The target is a DUF5666 domain-containing protein from Flavobacteriales.

Target sequence: MKYLFLLITLCCFGIGQSQESNIYSKFKTGKFSYEGNSGKVEIIRTEKKNIEIFNNGKSKLINEIKWINDSTYILTHKKSINASGCLDKGDWVKSTIIKVDGNSYTIKAISNKCGEGQTVIHKTE

Starting nanobody, numbered sequentially rather than by an antibody scheme: QVQLQESGGGLVQAGGSLRLSCAASGNIISRSSMGWYRQAPGKEREFVAAILRDGETRYADSVKGRFTISRDNAKNTVYLQMNSLKPEDTAVYYCASAFYNYWGQGTQVTVSS

Structure prediction before any mutation:
Amino acid sequence: MKYLFLLITLCCFGIGQSQESNIYSKFKTGKFSYEGNSGKVEIIRTEKKNIEIFNNGKSKLINEIKWINDSTYILTHKKSINASGCLDKGDWVKSTIIKVDGNSYTIKAISNKCGEGQTVIHKTE
Amino acid sequence: QVQLQESGGGLVQAGGSLRLSCAASGNIISRSSMGWYRQAPGKEREFVAAILRDGETRYADSVKGRFTISRDNAKNTVYLQMNSLKPEDTAVYYCASAFYNYWGQGTQVTVSS
Repeated sequence: MKYLFLLITLCCFGIGQSQESNIYSKFKTGKFSYEGNSGKVEIIRTEKKNIEIFNNGKSKLINEIKWINDSTYILTHKKSINASGCLDKGDWVKSTIIKVDGNSYTIKAISNKCGEGQTVIHKTE
Repeated sequence: QVQLQESGGGLVQAGGSLRLSCAASGNIISRSSMGWYRQAPGKEREFVAAILRDGETRYADSVKGRFTISRDNAKNTVYLQMNSLKPEDTAVYYCASAFYNYWGQGTQVTVSS
């Protein structure tokens, strides 16, 4: 009887605490890196922004990020700093996580301007 | 896994022209946006040109009007026509998809003054 009460109470608290704990949830925010076409790219990701930084900190791609489900997010391009590429302001990249491996994930990306691609992204912080 | 092979580099005098080729393994050229990147000694690799899946082209400001990217899907090949070459165009040129980090060996372009 006492254990059953305790388990029910923990289950209710656990239900309220577990709503965002899936294999993708750790990738919603933080710092990441990947190997891009211009060398190593660092990412600073907040709830609303995804900023790619390369060229020894001199170049940035400033995007908004919106998760449309647990495994898929859209980057909407806002500004480039000391960078050239295929994205203009308002262009987008849709990234679907197709594999999770510890603190790394593989995305399949599709863009209205850049076409499609696939890469591994590593969470660093 | 995609493998890319660049060719067509060489030594050319300023004002001259070269045409680079990029042959791909697999069917990526027709299904993905493709690009050219370059790296000069002591510098970071930089974007040069892209041809999007729908055929739209994009260029770095430094090469607009001088370089033309094109694609031949039947030959599974992307080209970079480089005209009015300048010494600052001297670099190793790499072919890649717009999102992938796959590289070939690159092809050296040297523009003498």

All structures and effects described here are model predictions, with no experimental test behind them.

## Candidate 1: S33T

Binder S33, in CDR1, rests against target C114. S33T is likely a wash, so the starting design remains the parent, the best design so far. Threonine adds contact with target C86 and a hydrogen bond to the K113 backbone, without evident benefit.

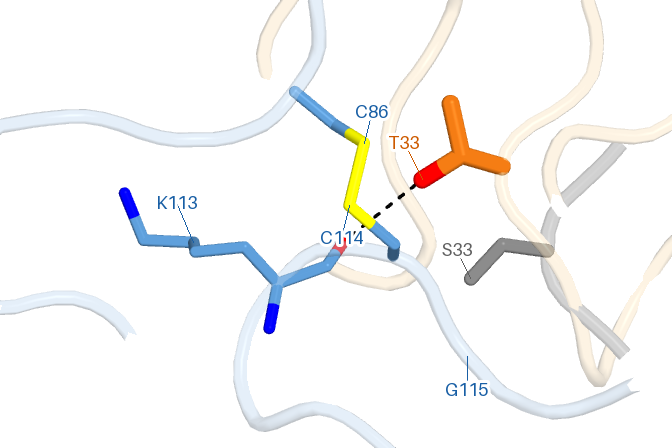
S33T near target C86, K113 and C114, with the old side chain gray, the new one orange and target residues blue. These views use one predicted model apiece and draw its polar contacts as dashes; the discussion ignores those that don't recur across predictions.

## Candidate 2: R53G

Binder R53, in CDR2, has no consistent contact with the target. Due to R53G, the predicted interaction is undermined, and the substitution is dropped. No reliable binding pose emerges. Lost contacts cannot explain this, but glycine may make the loop too flexible.

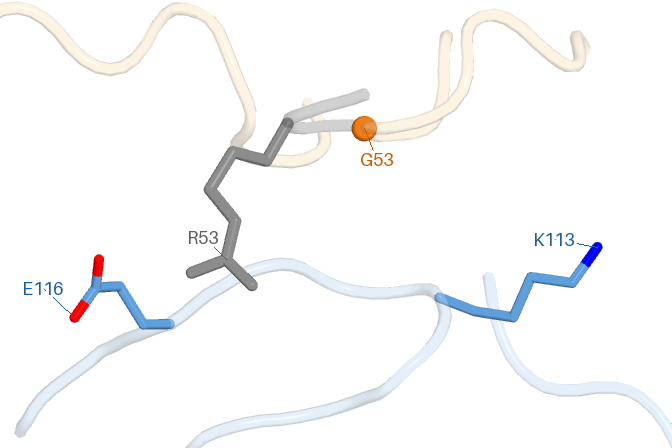
R53G near target K113 and E116.

## Candidate 3: E56W

Binder E56, in CDR2, forms a salt bridge with target K113. As a result of E56W, predicted affinity decreases, and glutamate stays. The complex cannot be modelled with confidence. Tryptophan removes the charge and adds a bulky ring, and this candidate alone cannot separate the two effects.

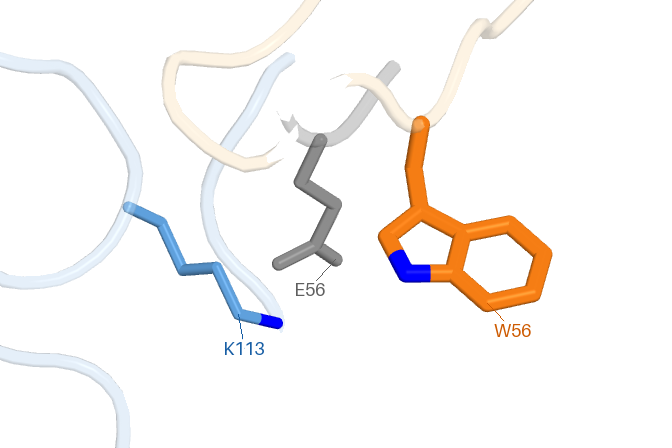
E56W beside target K113.

## Candidate 4: S33L

Leucine replaces the binder serine that touches target C114. Introducing S33L is expected to lower binding, so the parent stands. The model finds no convincing pose, perhaps because leucine is too large for a site that accepts serine and threonine.

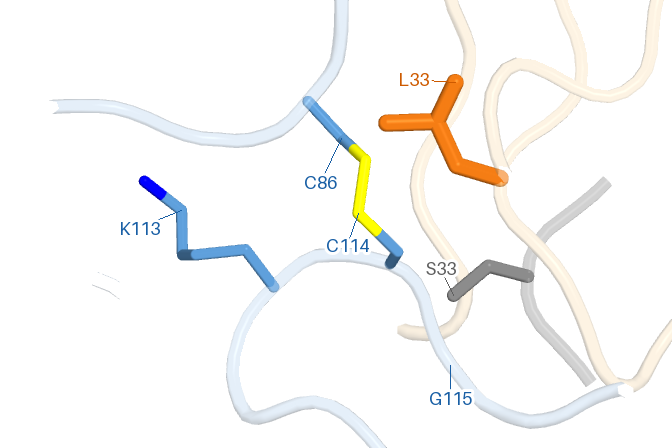
S33L near target C86, K113, C114 and G115.

## Candidate 5: S33D

The same serine, next to target C114, becomes aspartate. When S33D is introduced into the parent, modelled binding declines, and serine is retained. Again the pose is uncertain. Aspartate is fairly small, but burying its charge against the target loop is probably costly.

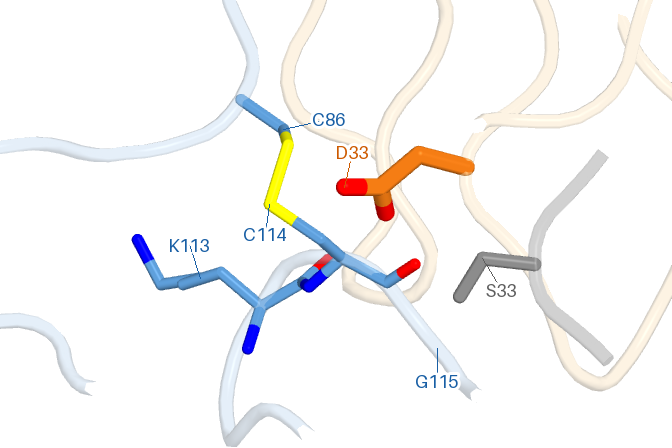
S33D near target C86, K113, C114 and G115.

## Candidate 6: R53I

Isoleucine takes the place of binder R53, which has no steady partner on the target. R53I likely makes a better binder and becomes the new parent. Isoleucine lies against target K113 and G115. Its compact, branched side chain plausibly covers this loop better than a mobile arginine does.

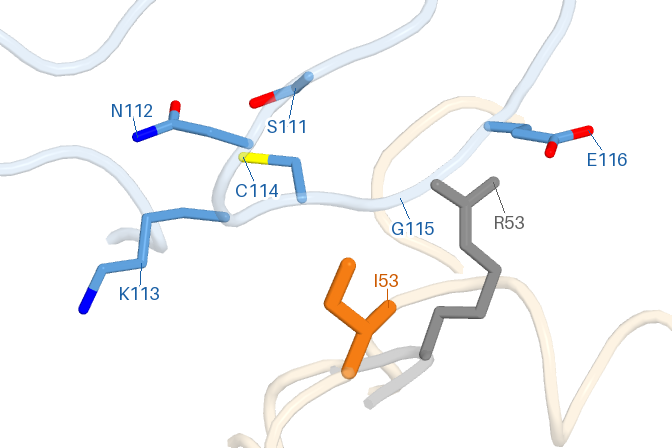
R53I beside the target segment from S111 to E116.

## Candidate 7: N101V

In the parent, binder N101 of CDR3 only grazes target G36, Q118 and T119. N101V is likely neutral and is not carried forward. Valine settles against target E35 and G36, contacts that seem to add little.

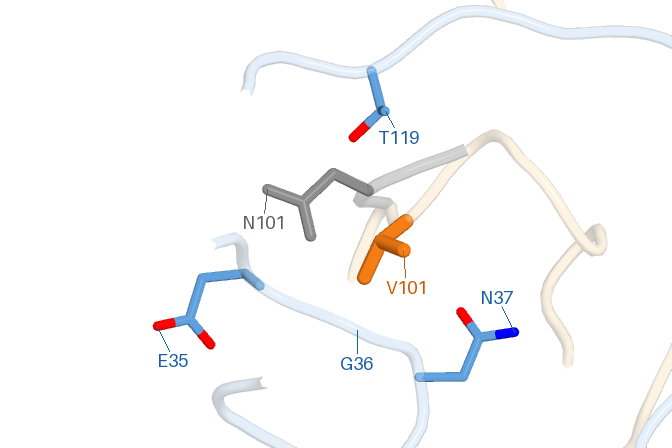
N101V near target E35, G36, N37 and T119.

## Candidate 8: A98W

Binder A98, in CDR3, makes only slight contact with target C86 and C114. Due to A98W, the predicted interaction is reinforced, and this candidate becomes the parent.

Tryptophan reaches target C86, V93, A109, S111 and the stretch from C114 to G117. Its broad ring probably fills a largely nonpolar hollow that alanine cannot. Other binder residues adjust: F99 exchanges target V93 for T119, and S33 shifts its hydrogen bond from the target's K113 backbone to that of C114.

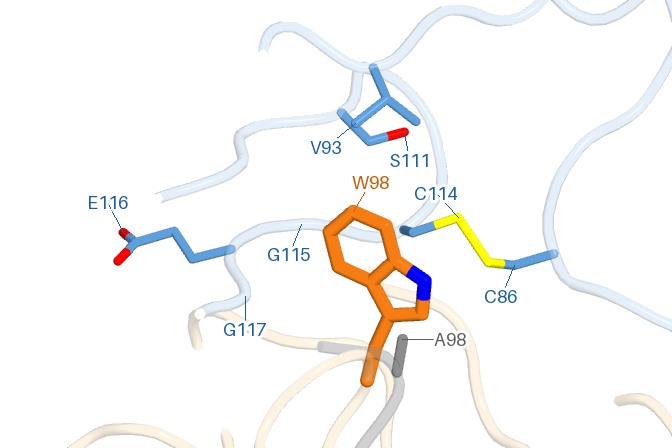
A98W among target C86, V93, S111 and C114 to G117.

## Candidate 9: I53P

Binder I53 now lies along target K113, C114 and G115. With I53P, predicted affinity holds, and the parent keeps isoleucine. Proline touches only C114 of the target. Its rigidity may compensate for the smaller contact, which would fit the poor showing of flexible glycine here.

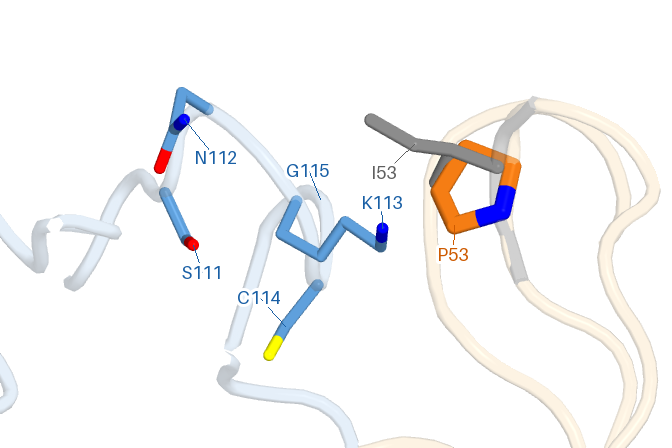
I53P beside the target segment from S111 to G115.

## Candidate 10: W98M

Binder W98 spans the target surface from C86 and V93 to G117. Introducing W98M is expected to weaken binding, so tryptophan stays. Methionine contacts only target G85 and C86, and binder F99 returns to target V93. Hydrophobicity alone appears insufficient, and the site seems to need a large, flat side chain.

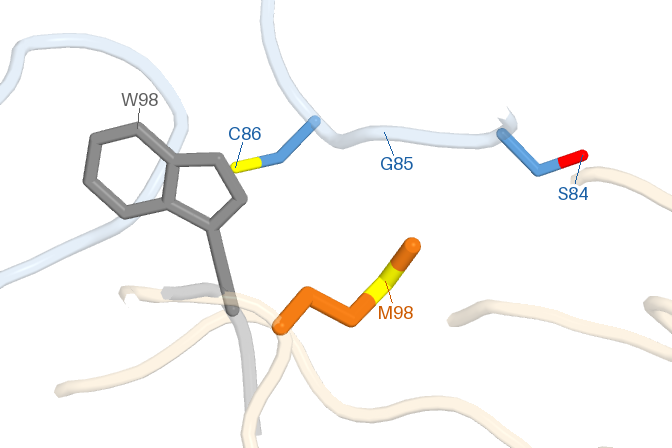
W98M near target S84, G85 and C86, with the old binder superimposed on the new pose.

## Candidate 11: F99L

Binder F99, in CDR3, contacts target Y34, I107, A109, G117 and T119. When F99L is introduced, modelled binding improves, giving a new parent.

Leucine keeps only target Y34 and G117, while binder S33 regains its hydrogen bond to the target's K113 backbone. The reduced packing does not explain the gain. One possibility is that a smaller hydrophobic residue fits more comfortably beside binder W98.

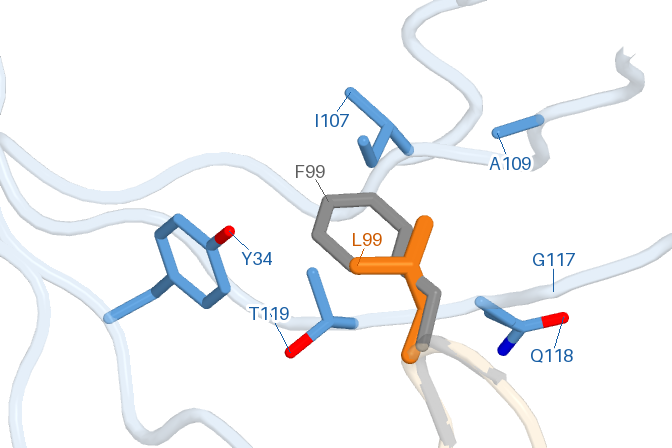
F99L among target Y34, I107, A109, G117 and T119.

## Candidate 12: L99N

Binder L99 sits against target Y34 and G117. L99N likely gives a poorer binder than the parent and is set aside. Asparagine merely brushes target Y34 and N37, and the pose shifts. Hydrogen bonds from binder S33 to target K113 and from binder Y37 to target N37 disappear. Although close to leucine in size, asparagine is probably too polar for this patch.

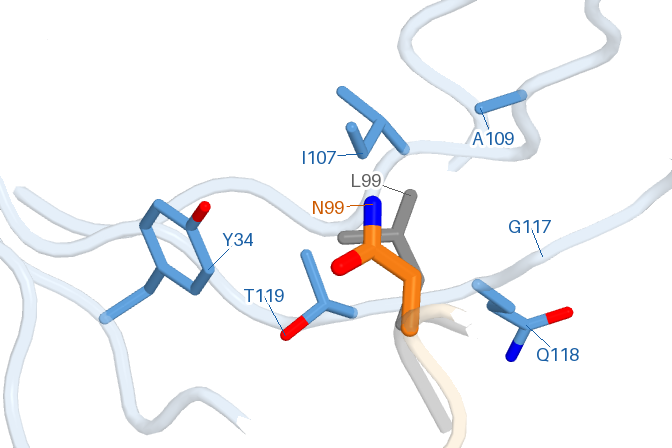
L99N among target Y34, I107, A109, G117 and T119.

## Candidate 13: E56N

Binder E56 pairs with target K113 but also lies near the like-charged target D88. E56N is likely a wash, leaving the parent unchanged. Asparagine makes no lasting contact, so the lost attraction may be offset by relief from repulsion. The salt bridge thus seems dispensable, which points to bulk as the trouble with E56W.

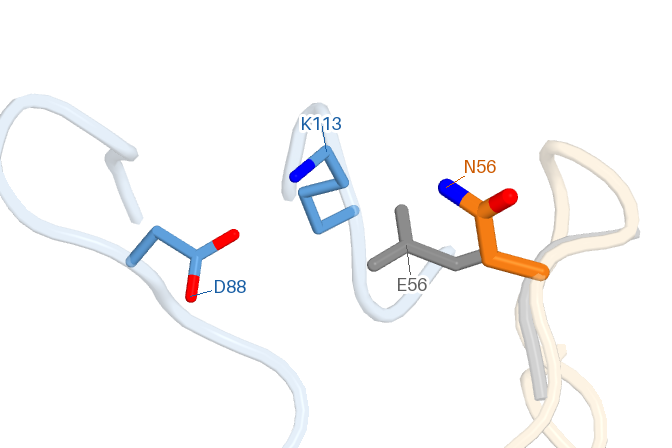
E56N near target D88 and K113.

## Candidate 14: L52P

Binder L52, in CDR2, rests on target C86. Due to L52P, the modelled interaction is weakened, and leucine is kept. Proline still touches C86, but binder S33 loses its hydrogen bonds to the target's K113 and C114 backbone, and binder E56 loses its salt bridge. Proline probably distorts the binder backbone and displaces these neighbors.

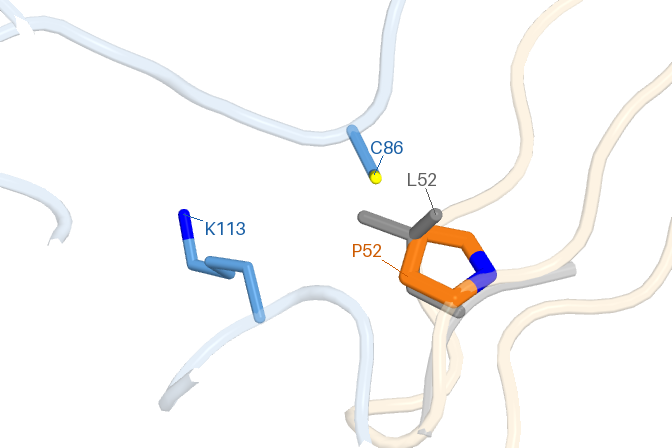
L52P near target C86 and K113.

## Candidate 15: L99E

Glutamate replaces binder L99, which contacts target Y34 and G117. As a result of L99E, predicted affinity falls sharply, and the parent stands. The binder adopts a different pose, with glutamate against target Y34, G36 and N37 and hydrogen-bonded to the N37 backbone. The original nonpolar site apparently tolerates a charge even less than an amide.

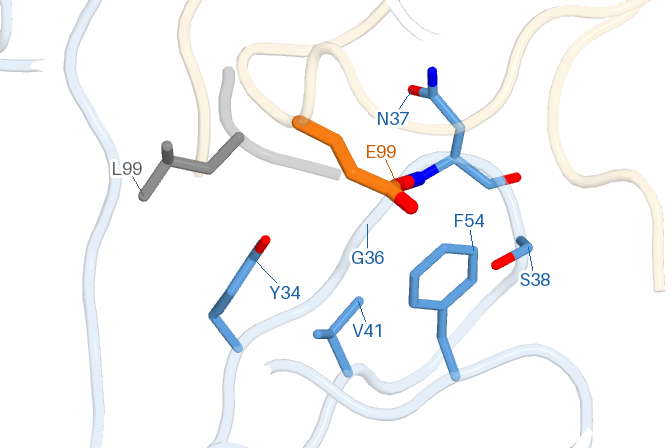
L99E near target Y34, G36, N37 and S38, with the old binder superimposed on the new pose.

## Candidate 16: D54P

Binder D54, in CDR2, is only marginally in contact with target K113. Introducing D54P is expected to leave binding intact, and it is not adopted. Proline leans on K113 while binder I53 loses that contact, probably an even exchange.

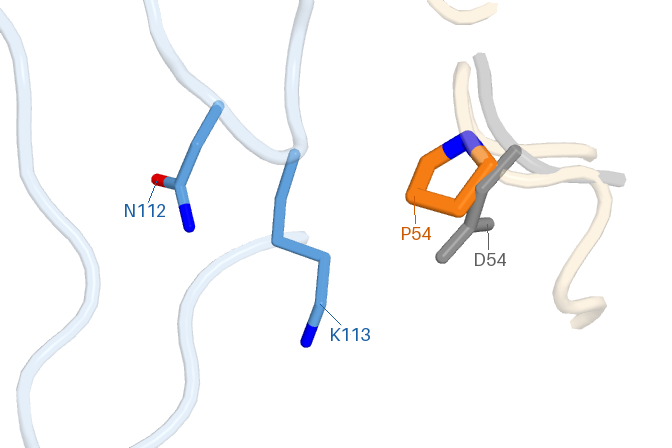
D54P near target N112 and K113.

## Candidate 17: S32Y

Binder S32, in CDR1, hydrogen-bonds to the backbone of target E116. When S32Y is introduced, modelled binding declines steeply, so serine remains. Tyrosine lies against E116 without that bond, and binder Y100 loses contact with target Q118. The ring probably crowds a spot suited to a short polar side chain.

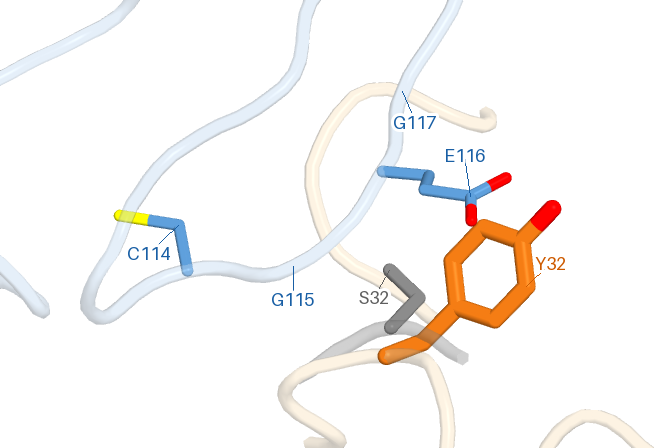
S32Y beside target C114, G115, E116 and G117.

## What the target favors

The best design carries R53I + A98W + F99L. It is predicted to bind far better than the starting nanobody, with a confidently modelled interface.

Final sequence: QVQLQESGGGLVQAGGSLRLSCAASGNIISRSSMGWYRQAPGKEREFVAAILIDGETRYADSVKGRFTISRDNAKNTVYLQMNSLKPEDTAVYYCASWLYNYWGQGTQVTVSS

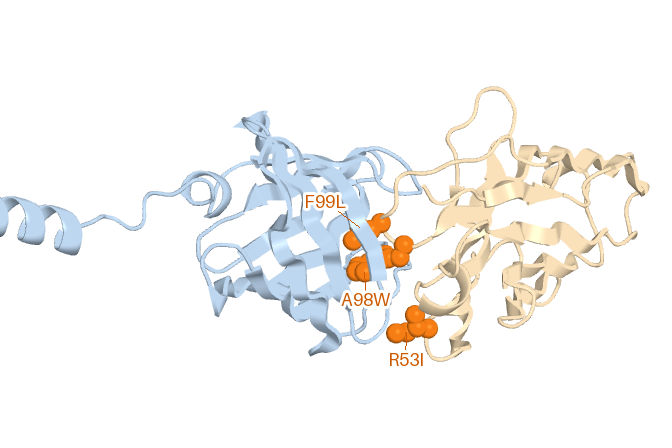
The final complex, with the target pale blue, the binder pale orange and the substituted side chains as orange spheres.

The predictions favor a large aromatic residue at binder position 98, covering target C86, V93, A109 and C114 to G117. Beside it, position 99 does best with a medium-sized hydrophobic residue against target Y34 and G117. Position 53 suits isoleucine or proline along the target loop around C114.

In CDR1, the models favor small hydroxyl-bearing residues that hydrogen-bond to the target backbone from K113 to E116: serine at 32, and serine or threonine at 33. Binder Y37, S97 and W103 engage target N37, and binder R58 pairs with target D88, although no substitution tests their contribution.

Binder positions 54, 56 and 101 tolerate some change, with no predicted gain. The predictions argue against bulk at 32, 33 and 56, negative charge at 33, polar or acidic residues at 99, methionine at 98, glycine at 53 and proline at 52.